# Swapping side chains on a minibinder for a bacterial SMI1/KNR4 family protein

The starting design was a helical, 91-residue minibinder set against a bacterial SMI1/KNR4 family protein. All structures and binding effects here came from computation, not measurement.

Target sequence: MPFPVDPDRIDTAERSLAFRFPPAWRRALQQRNGGEFVLNGEDWSIHPVWDDSDRKRAGRTANHVARETEQARKWHGFPAAAIALANNGHGDLLIVLPGSSSVCRWDHEEALIEEQGDLDPLTLADNDTDD

Starting binder: SRERRERRRRMRQLKEAERRVAELSEELDDGVEPEEIAVRVYEAVGEYVEDERDARRTFYWLAMRYFGMPLDEAKEYYERVYRRYGFRPRR

Predicted starting complex, target first:
């Protein structure tokens, strides 16, 4: 289970990306810096913010959002200004574009963008519990 | 639910495939030919990923991410390797 993170670390990530996270996303990161959630029937693995406050946190946040966004920007057809918030394990990304509060699904095979809607706290709080 | 369990199993398979391809990228010498890279990535992905569509899409992604193979080339090599070896679901 991911750890909470100091808001200063989120601020640092935002400055590095020249971007402000959607408010629901920022709150979720602060409470648990990473983890998984379900959106529109699909599991997403959250890219955390970098946290090197100790060795365990540095290891758990090595796939941080700034690094993953930098990597994604090398992919053909990835929108240059997009921030990669999460991945689905197939190479597709949950992205946010400048000036938008809603998130999009970016399909790495076709470079297609599908709007997914605004994030809300209940969706981001979803636990991986069997029914 | 069954759908949640299947999604989690699928995610686990994909993460295992990525881990193996990342290891492969550290093991192979810089001079390895693109077709051999494709065979190795294909084999690694097929070892962990049961669904053919998932395996194909994962191959494209991991060939680009870890070996710098452009998408058009990855698609072309995938088709060559697929025709030669066929898809073999993991255990």
């Amino acid at each position: 289970m991911p750890f909470p993170v100091d808001p200063d670390r989120i601020d640092t990530a935002e400055r590095s990306l020249a971007f402000r996270f959607p408010p629901a996303w920022r709150r979720a990161l602060q409470q648990r810096n990473g983890g998984e959630f379900v959106l529109n029937g699909e599991d997403w693995s959250i890219h955390p913010v970098w946290d090197d406050s100790d060795r365990k946190r540095a290891g758990r946040t090595a796939n941080h959002v700034a690094r993953e966004t930098e990597q994604a920007r090398k992919w053909h057809g990835f929108p240059a200004a997009a921030i990669a918030l999460a991945n689905n394990g197939h190479g597709d990304l949950l992205i946010v574009l400048p000036g938008s509060s809603s998130v999009c699904r970016w399909d790495h095979e076709e470079a297609l963008i599908e709007e997914q809607g605004d994030l809300d706290p209940l969706t981001l709080a979803d636990n991986d519990t069997d029914d | 639910s069954r759908e949640r369990r299947e999604r989690r199993r699928r995610m686990r398979q994909l993460k295992e495939a990525e881990r193996r391809v990342a290891e492969l990228s550290e093991e192979l010498d810089d001079g390895v030919e693109p077709e051999e890279i494709a065979v190795r990535v294909y084999e690694a992905v097929g070892e962990y990923v049961e669904d053919e569509r998932d395996a194909r899409r994962t191959f494209y992604w991991l060939a680009m991410r870890y070996f710098g193979m452009p998408l058009d080339e990855a698609k072309e090599y995938y088709e060559r390797v697929y025709r030669r070896y066929g898809f073999r679901p993991r255990r």

The binder's first helix lay along target Glu36, Asp43 and the stretch from Asn88 to His90. Its third helix reached target Trp75, His90, His108 and an acidic patch around Glu109, which the fourth helix also touched. Each round was compared with the baseline, the best design up to that point.

## Round 1: D54E

Binder Asp54, in the third helix, only grazed target His90. Lengthening it to glutamate left computed binding about level, so the baseline stood. Glu54 kept the charge and made the same faint contact.

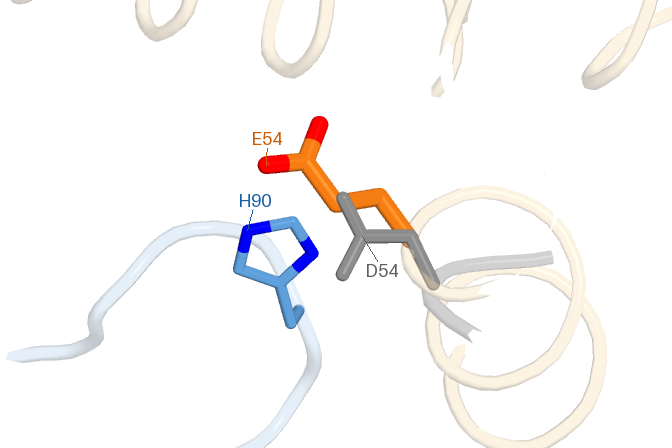
D54E beside target His90, with the old side chain gray, the new one orange and target residues blue. These views use one predicted model apiece and draw its polar contacts as dashes; the text follows the consensus of the predictions, so the two can differ.

## Round 2: R7E

In the first helix, binder Arg7 lay against target Asp43 and formed a salt bridge with it. The swap was predicted to impair binding and was dropped. No reliable pose emerged, but replacing an attractive pair with two acids probably introduced repulsion.

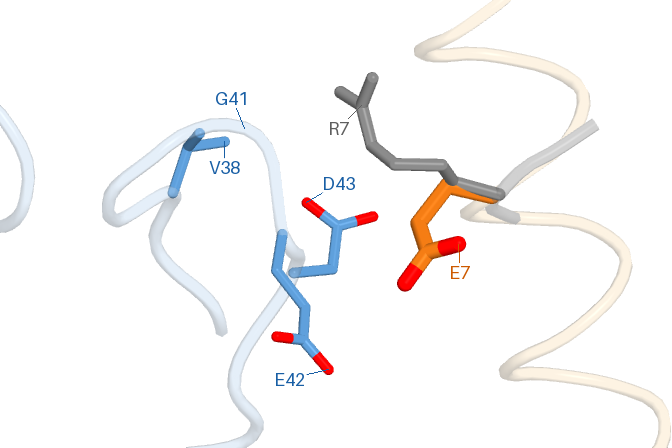
R7E near target Glu42 and Asp43.

## Round 3: K75R

Binder Lys75, in the fourth helix, brushed target Glu109 and Glu110. Arginine finished roughly even in the prediction and was not kept. It gained a salt bridge and a backbone hydrogen bond with Glu109, but exposed polar contacts compete with water and may add little.

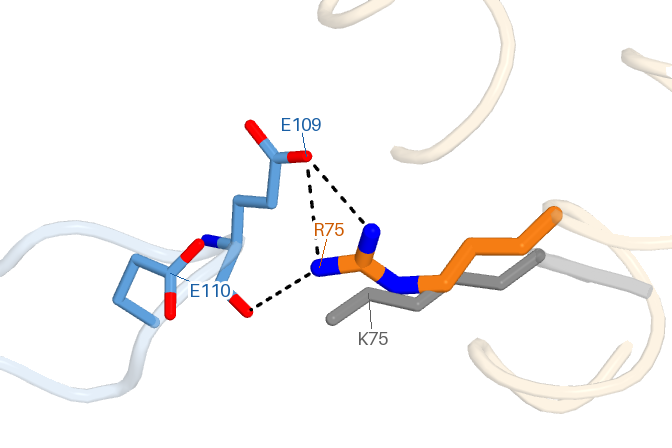
K75R with target Glu109 and Glu110.

## Round 4: L14F and W61Y

Binder Leu14 rested on target Gly89 and His90, while binder Trp61 spanned target Trp75, Gly89, His90, Gly91 and His108. Computed binding went up sharply, making this pair the baseline.

Phe14 covered Gly89 and Gly91, and Tyr61 retained Trp75, Gly91 and His108. Binder Asp54 also gained a hydrogen bond to His90. Glycines leave backbone exposed for a flat ring to lie on, which may have favored phenylalanine, though neither swap was tested alone.

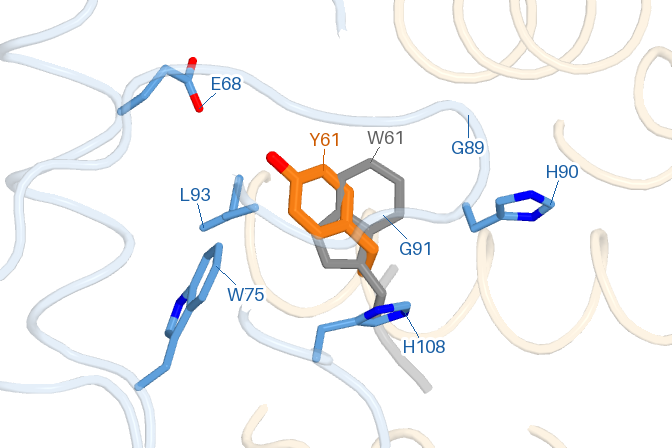
W61Y among target Trp75, Gly89, His90, Gly91 and His108.

## Round 5: K15T

Binder Lys15 formed a salt bridge with target Glu36 and a hydrogen bond with Ser45. Threonine came out far behind in the prediction and was discarded. It held no lasting contact, probably being too short to reach, and a new bridge from binder Arg8 to Glu36 did not compensate.

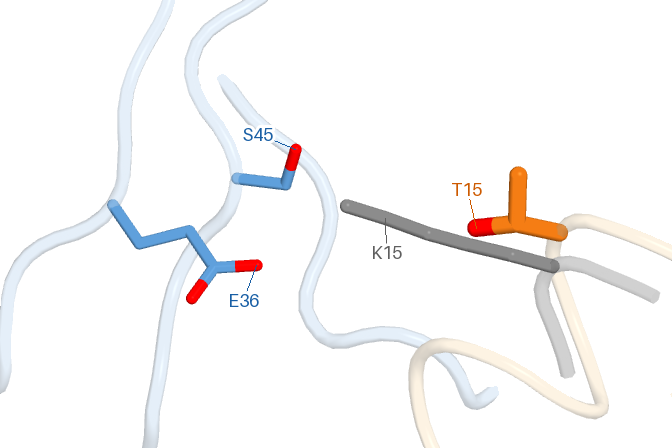
K15T opposite target Glu36 and Ser45.

## Round 6: Y61L and Y66L

Binder Tyr61 sat against target Trp75, Gly91 and His108, and binder Tyr66 hydrogen-bonded to target Asn63. The two leucines were expected to hurt badly, so the baseline held. The pose was too uncertain to interpret. Leucine cannot make Tyr66's hydrogen bond, but either swap could have been responsible.

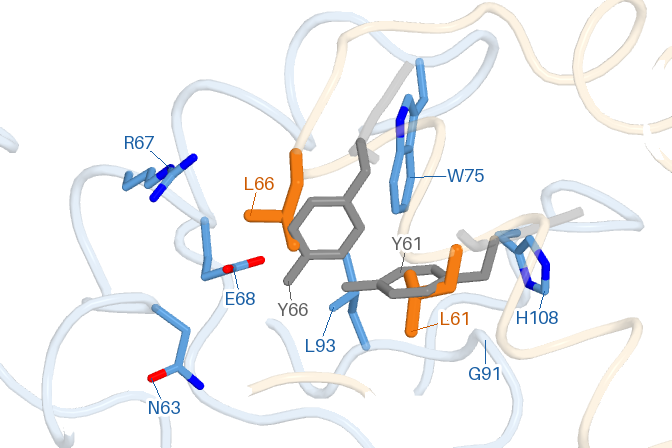
Y61L and Y66L near target Asn63, Trp75, Gly91 and His108.

## Round 7: T58V

Binder Thr58, in the third helix, had no consistent partner on the target. Valine was predicted to improve binding and joined the baseline. Val58 settled against target His90. Trading a hydroxyl for a methyl at nearly the same size likely gave the histidine ring a better nonpolar surface.

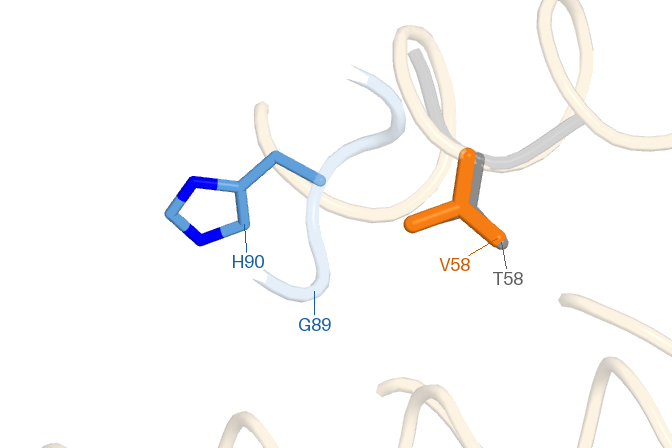
T58V beside target Gly89 and His90.

## Round 8: R57L and Y60K

Binder Arg57 had a salt bridge to target Asp92 and a backbone hydrogen bond with His108, though it lay near the similarly charged Arg105. Binder Tyr60 leaned on target Glu109. Computed binding fell steeply, and both swaps were dropped.

Leu57 touched His90 and Glu109, and Lys60 paired with Glu109, while binder Val58 lost His90. That new charge pair apparently could not offset the disturbed packing and lost interactions.

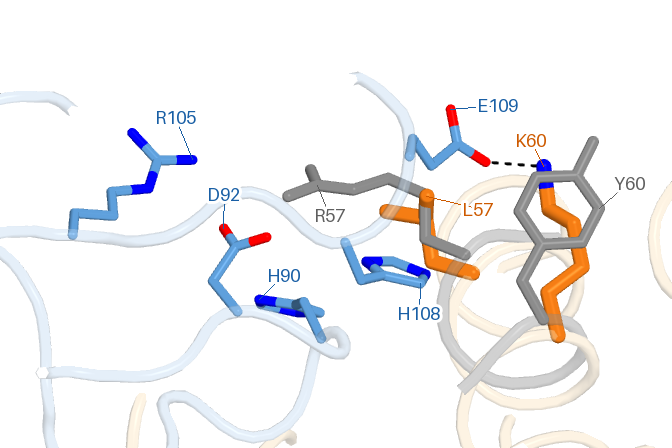
R57L and Y60K among target His90, Asp92, His108 and Glu109.

## Round 9: M11L and R57A

Binder Met11 nestled against target Asp43, Trp44, Ser45, Asn88 and Gly89, and binder Arg57 still engaged target Asp92 and His108. Predicted binding hardly moved, and the baseline stayed.

Leu11 covered much of the same surface, while Ala57 kept the backbone bond to His108. The Asp92 salt bridge therefore looked dispensable, at least alongside Leu11.

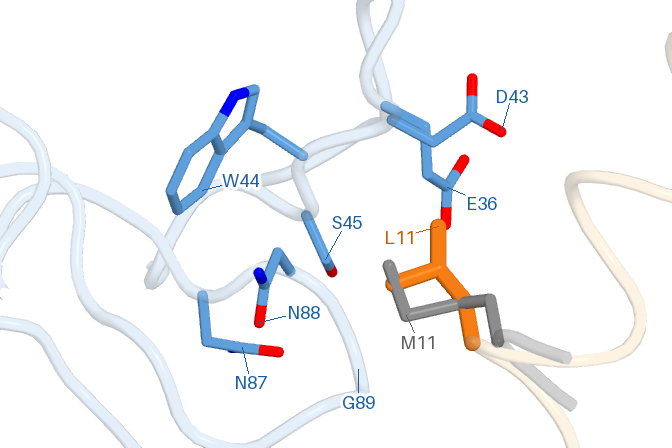
M11L against target Glu36, Asp43, Ser45 and Asn88.

## Round 10: R10N, M11R and R57K

Binder Arg10 hydrogen-bonded to target His90, Met11 filled its site by target Trp44, and Arg57 bridged to target Asp92. This trio fell far behind in the prediction and was set aside. With no dependable pose, the cause was unclear, though burying a charge at position 11 was one plausible cost.

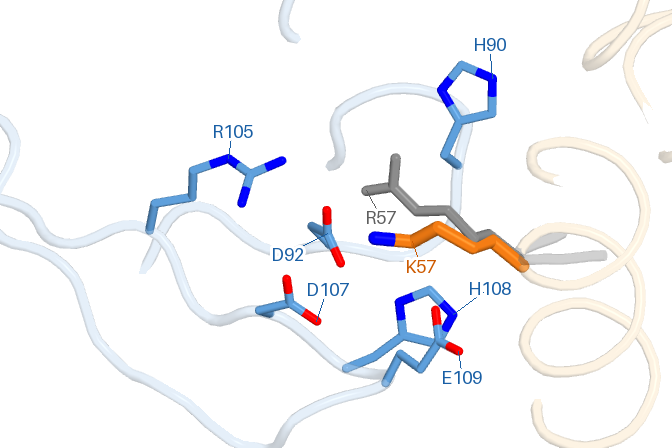
R57K near target Asp92, Asp107, His108 and Glu109.

## Round 11: F14L, V32L and V58A

Binder Phe14 lay on target Gly89 and Val58 on target His90, while Val32, in a binder loop, had no stable contact. The swaps were predicted to impair binding severely and were not kept.

Leu14 touched Gly89 and His90, Ala58 scarcely reached His90, and Leu32 stayed uninvolved. Binder Met11 also lost Gly89, suggesting a looser fit around this target loop.

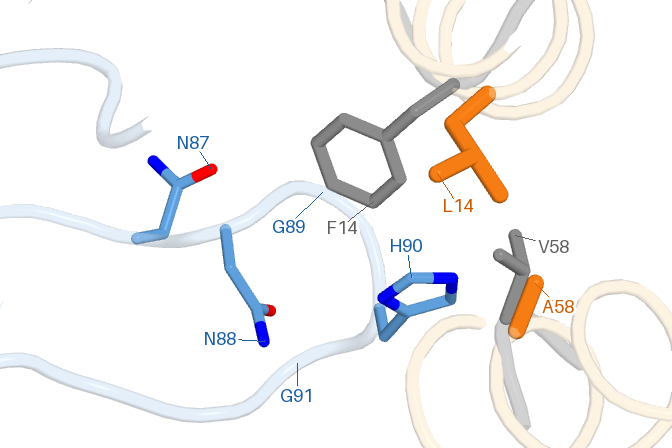
F14L and V58A around target Gly89, His90 and Gly91.

## Round 12: F14L, E50D and V58A

The same swaps at the binder's Gly89 and His90 contacts came with one at Glu50, a binder loop residue without a steady partner. Computed binding again dropped a long way, leaving the baseline in place.

Leu14 touched target Gly89 and His90, but Ala58 and Asp50 held nothing. The repeat implicated the shared swaps, without separating them.

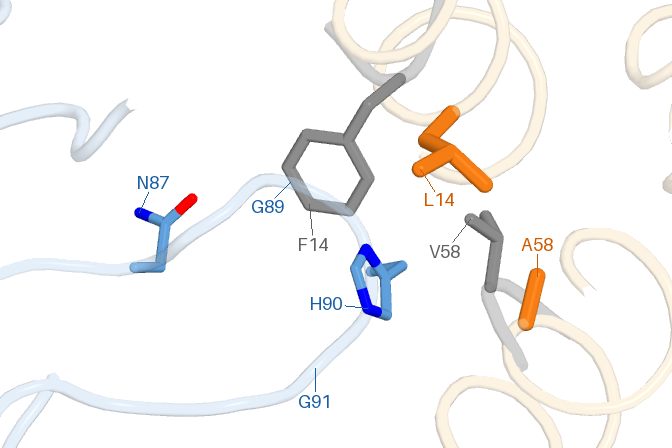
F14L and V58A facing target Asn87, Gly89 and His90.

## Round 13: D54E, R56K and L71D

Binder Asp54 hydrogen-bonded to target His90, while binder Arg56 formed a salt bridge with target Glu109 and Leu71 rested against it. The combination was expected to hurt greatly and was rejected. No trustworthy pose resulted. Putting an acid beside Glu109 made L71D a suspect, although D54E now also altered a bond absent in round 1.

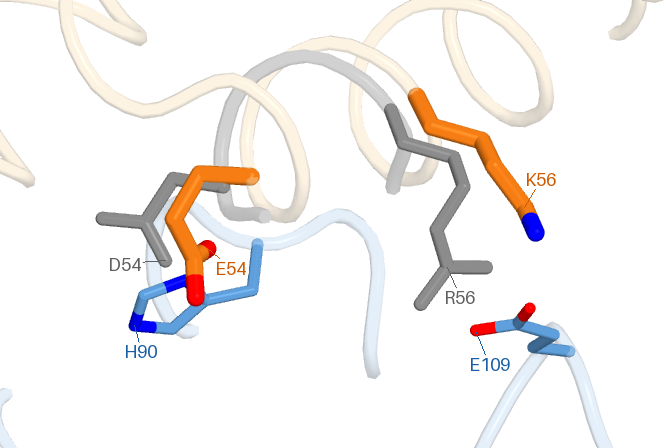
D54E and R56K with target His90 and Glu109.

## Round 14: E76R

Binder Glu76, in the fourth helix, made no persistent target contact. Reversing its charge was predicted to make little difference, and the baseline remained. Arg76 found no partner either, probably because it was too far away.

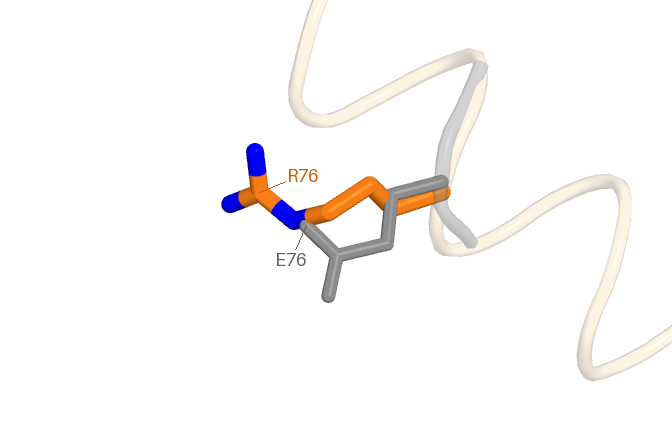
E76R, with no target residue close enough to draw.

## Round 15: R10D, M64F and K75E

Binder Arg10 hydrogen-bonded to target His90, binder Met64 touched target Trp75, and binder Lys75 bonded to the backbone of target Glu109. The set came out well behind in the prediction and was abandoned.

Phe64 reached target Lys74 as well as Trp75, but Asp10 only skimmed Gly89 and His90, and Glu75 sat near Glu109. Lost hydrogen bonds and charge repulsion likely contributed.

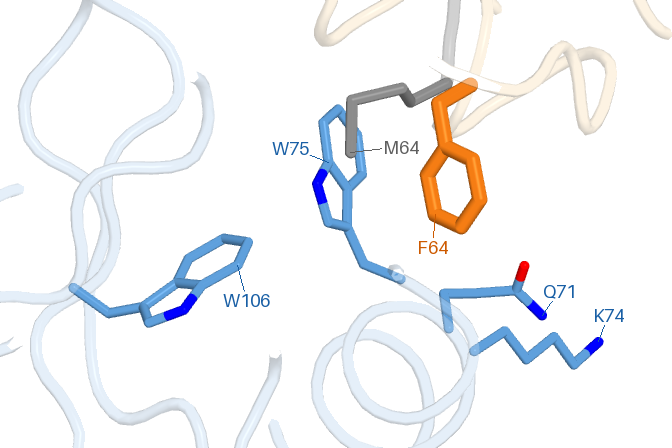
M64F beside target Lys74 and Trp75.

## Round 16: Y61H and M64V

Binder Tyr61 and Met64 both pressed on target Trp75, with Tyr61 also covering Gly91. Computed binding went down heavily, so neither swap was retained.

Val64 still touched Trp75, but His61 left it, contacting His90, Gly91 and His108. Poorer nonpolar cover of the tryptophan may explain the loss.

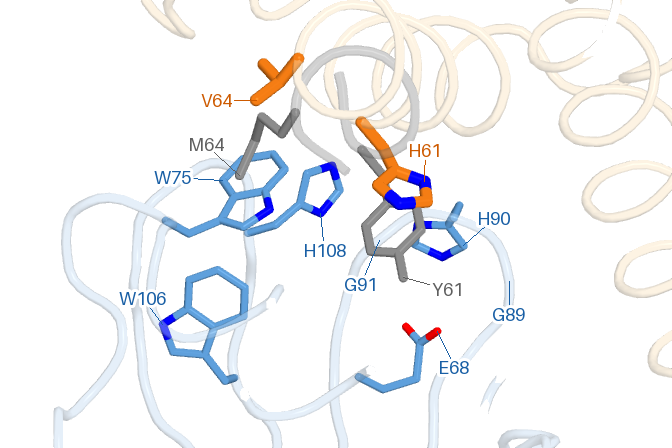
Y61H and M64V around target Trp75, His90, Gly91 and His108.

## Round 17: K15F

Binder Lys15 still linked target Glu36 and Ser45. Phenylalanine was expected to bind about equally well and was not adopted. Its ring lay against Ser45 with no salt bridge. Together with the threonine result, this suggested that reaching the target mattered more here than charge.

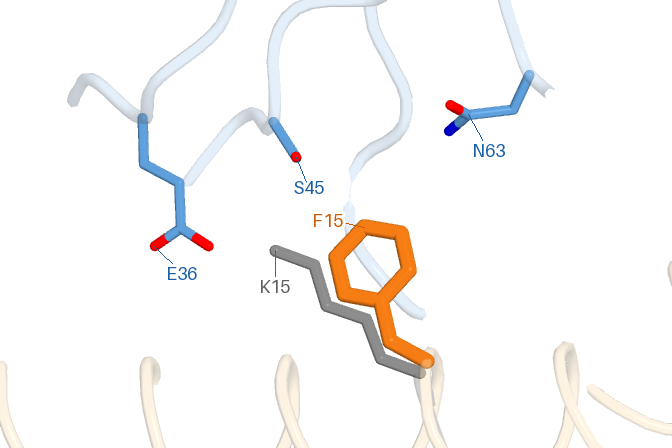
K15F next to target Glu36 and Ser45.

## Round 18: F14Q, R65K and K75E

Binder Phe14 covered target Gly89, and binder Lys75 bonded to target Glu109's backbone. Binder Arg65 paired with target Glu68 and lay along Gln71 and Trp75, near Arg67. A large drop in computed binding ruled out these swaps. The pose was unreliable, so blame could not be assigned, though losing Phe14 and adding Glu75 had each accompanied earlier declines.

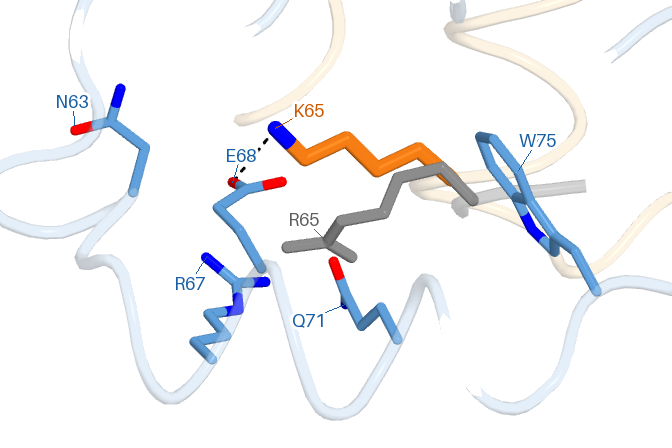
R65K near target Arg67, Glu68, Gln71 and Trp75.

## Round 19: R8K, E18R and Y61V

Binder Arg8 bridged to target Glu36, Glu18 barely met target Asn63, and Tyr61 rested on target Trp75 and Gly91. These swaps came out ahead in the prediction and became the baseline.

Lys8 paired with both Glu36 and Asp43, Arg18 hydrogen-bonded to target Asn87, and Val61 touched Trp75, Gly91 and His108. Any of these could have helped, and position 61 evidently did not require a ring.

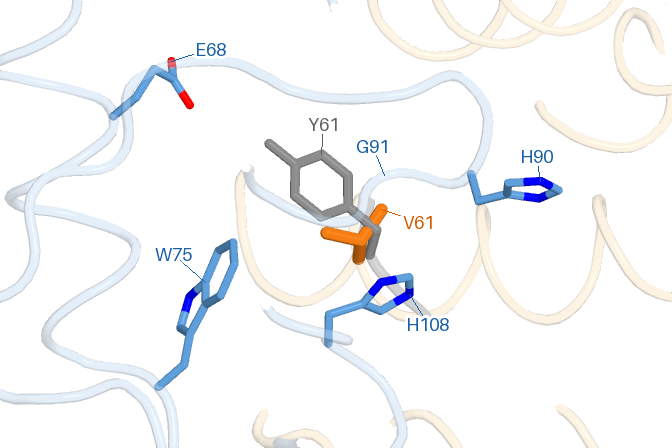
Y61V among target Trp75, Gly91 and His108.

## What this target wants

The best design came from round 19 and carried R8K, L14F, E18R, T58V and W61V. It was predicted to bind far better than the start, with a confidently modelled interface.

Final binder: SRERRERKRRMRQFKEARRRVAELSEELDDGVEPEEIAVRVYEAVGEYVEDERDARRVFYVLAMRYFGMPLDEAKEYYERVYRRYGFRPRR

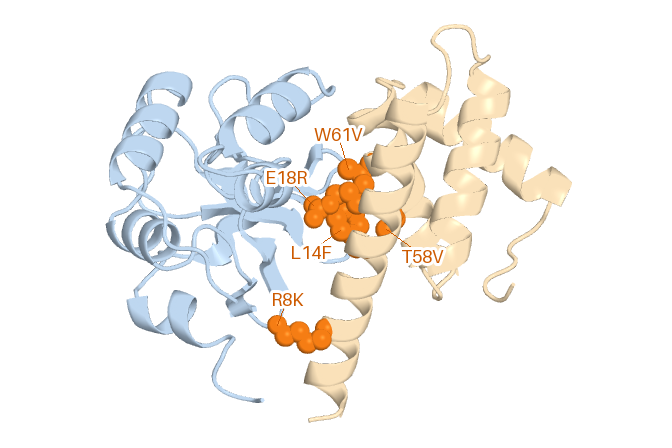
The final complex, target pale blue and binder pale orange, with side chains that differ from the start as orange spheres.

The predictions favored close nonpolar packing around target Gly89, His90 and Gly91, using phenylalanine at binder position 14, valine at 58 and methionine, or perhaps leucine, at 11. Binder Val61 and Met64 covered target Trp75 and His108. Tyrosine also served at 61, whereas leucine and histidine appeared only in losing combinations.

Around that core, the favored design placed binder Arg7 and Lys8 by target Asp43, and Arg56, Tyr60 and Leu71 by target Glu109. Binder Arg10, Arg18, Asp54, Arg65 and Tyr66 added contacts never tested singly. Position 15 did best with a side chain large enough to reach target Ser45, while the charge at 57 seemed negotiable.

The predictions argued against an acid at binder position 7 and threonine at 15. Less directly, they discouraged acids near target Glu109 and shrinking binder positions 14 and 58 together. An extra salt bridge alone did not guarantee better computed binding.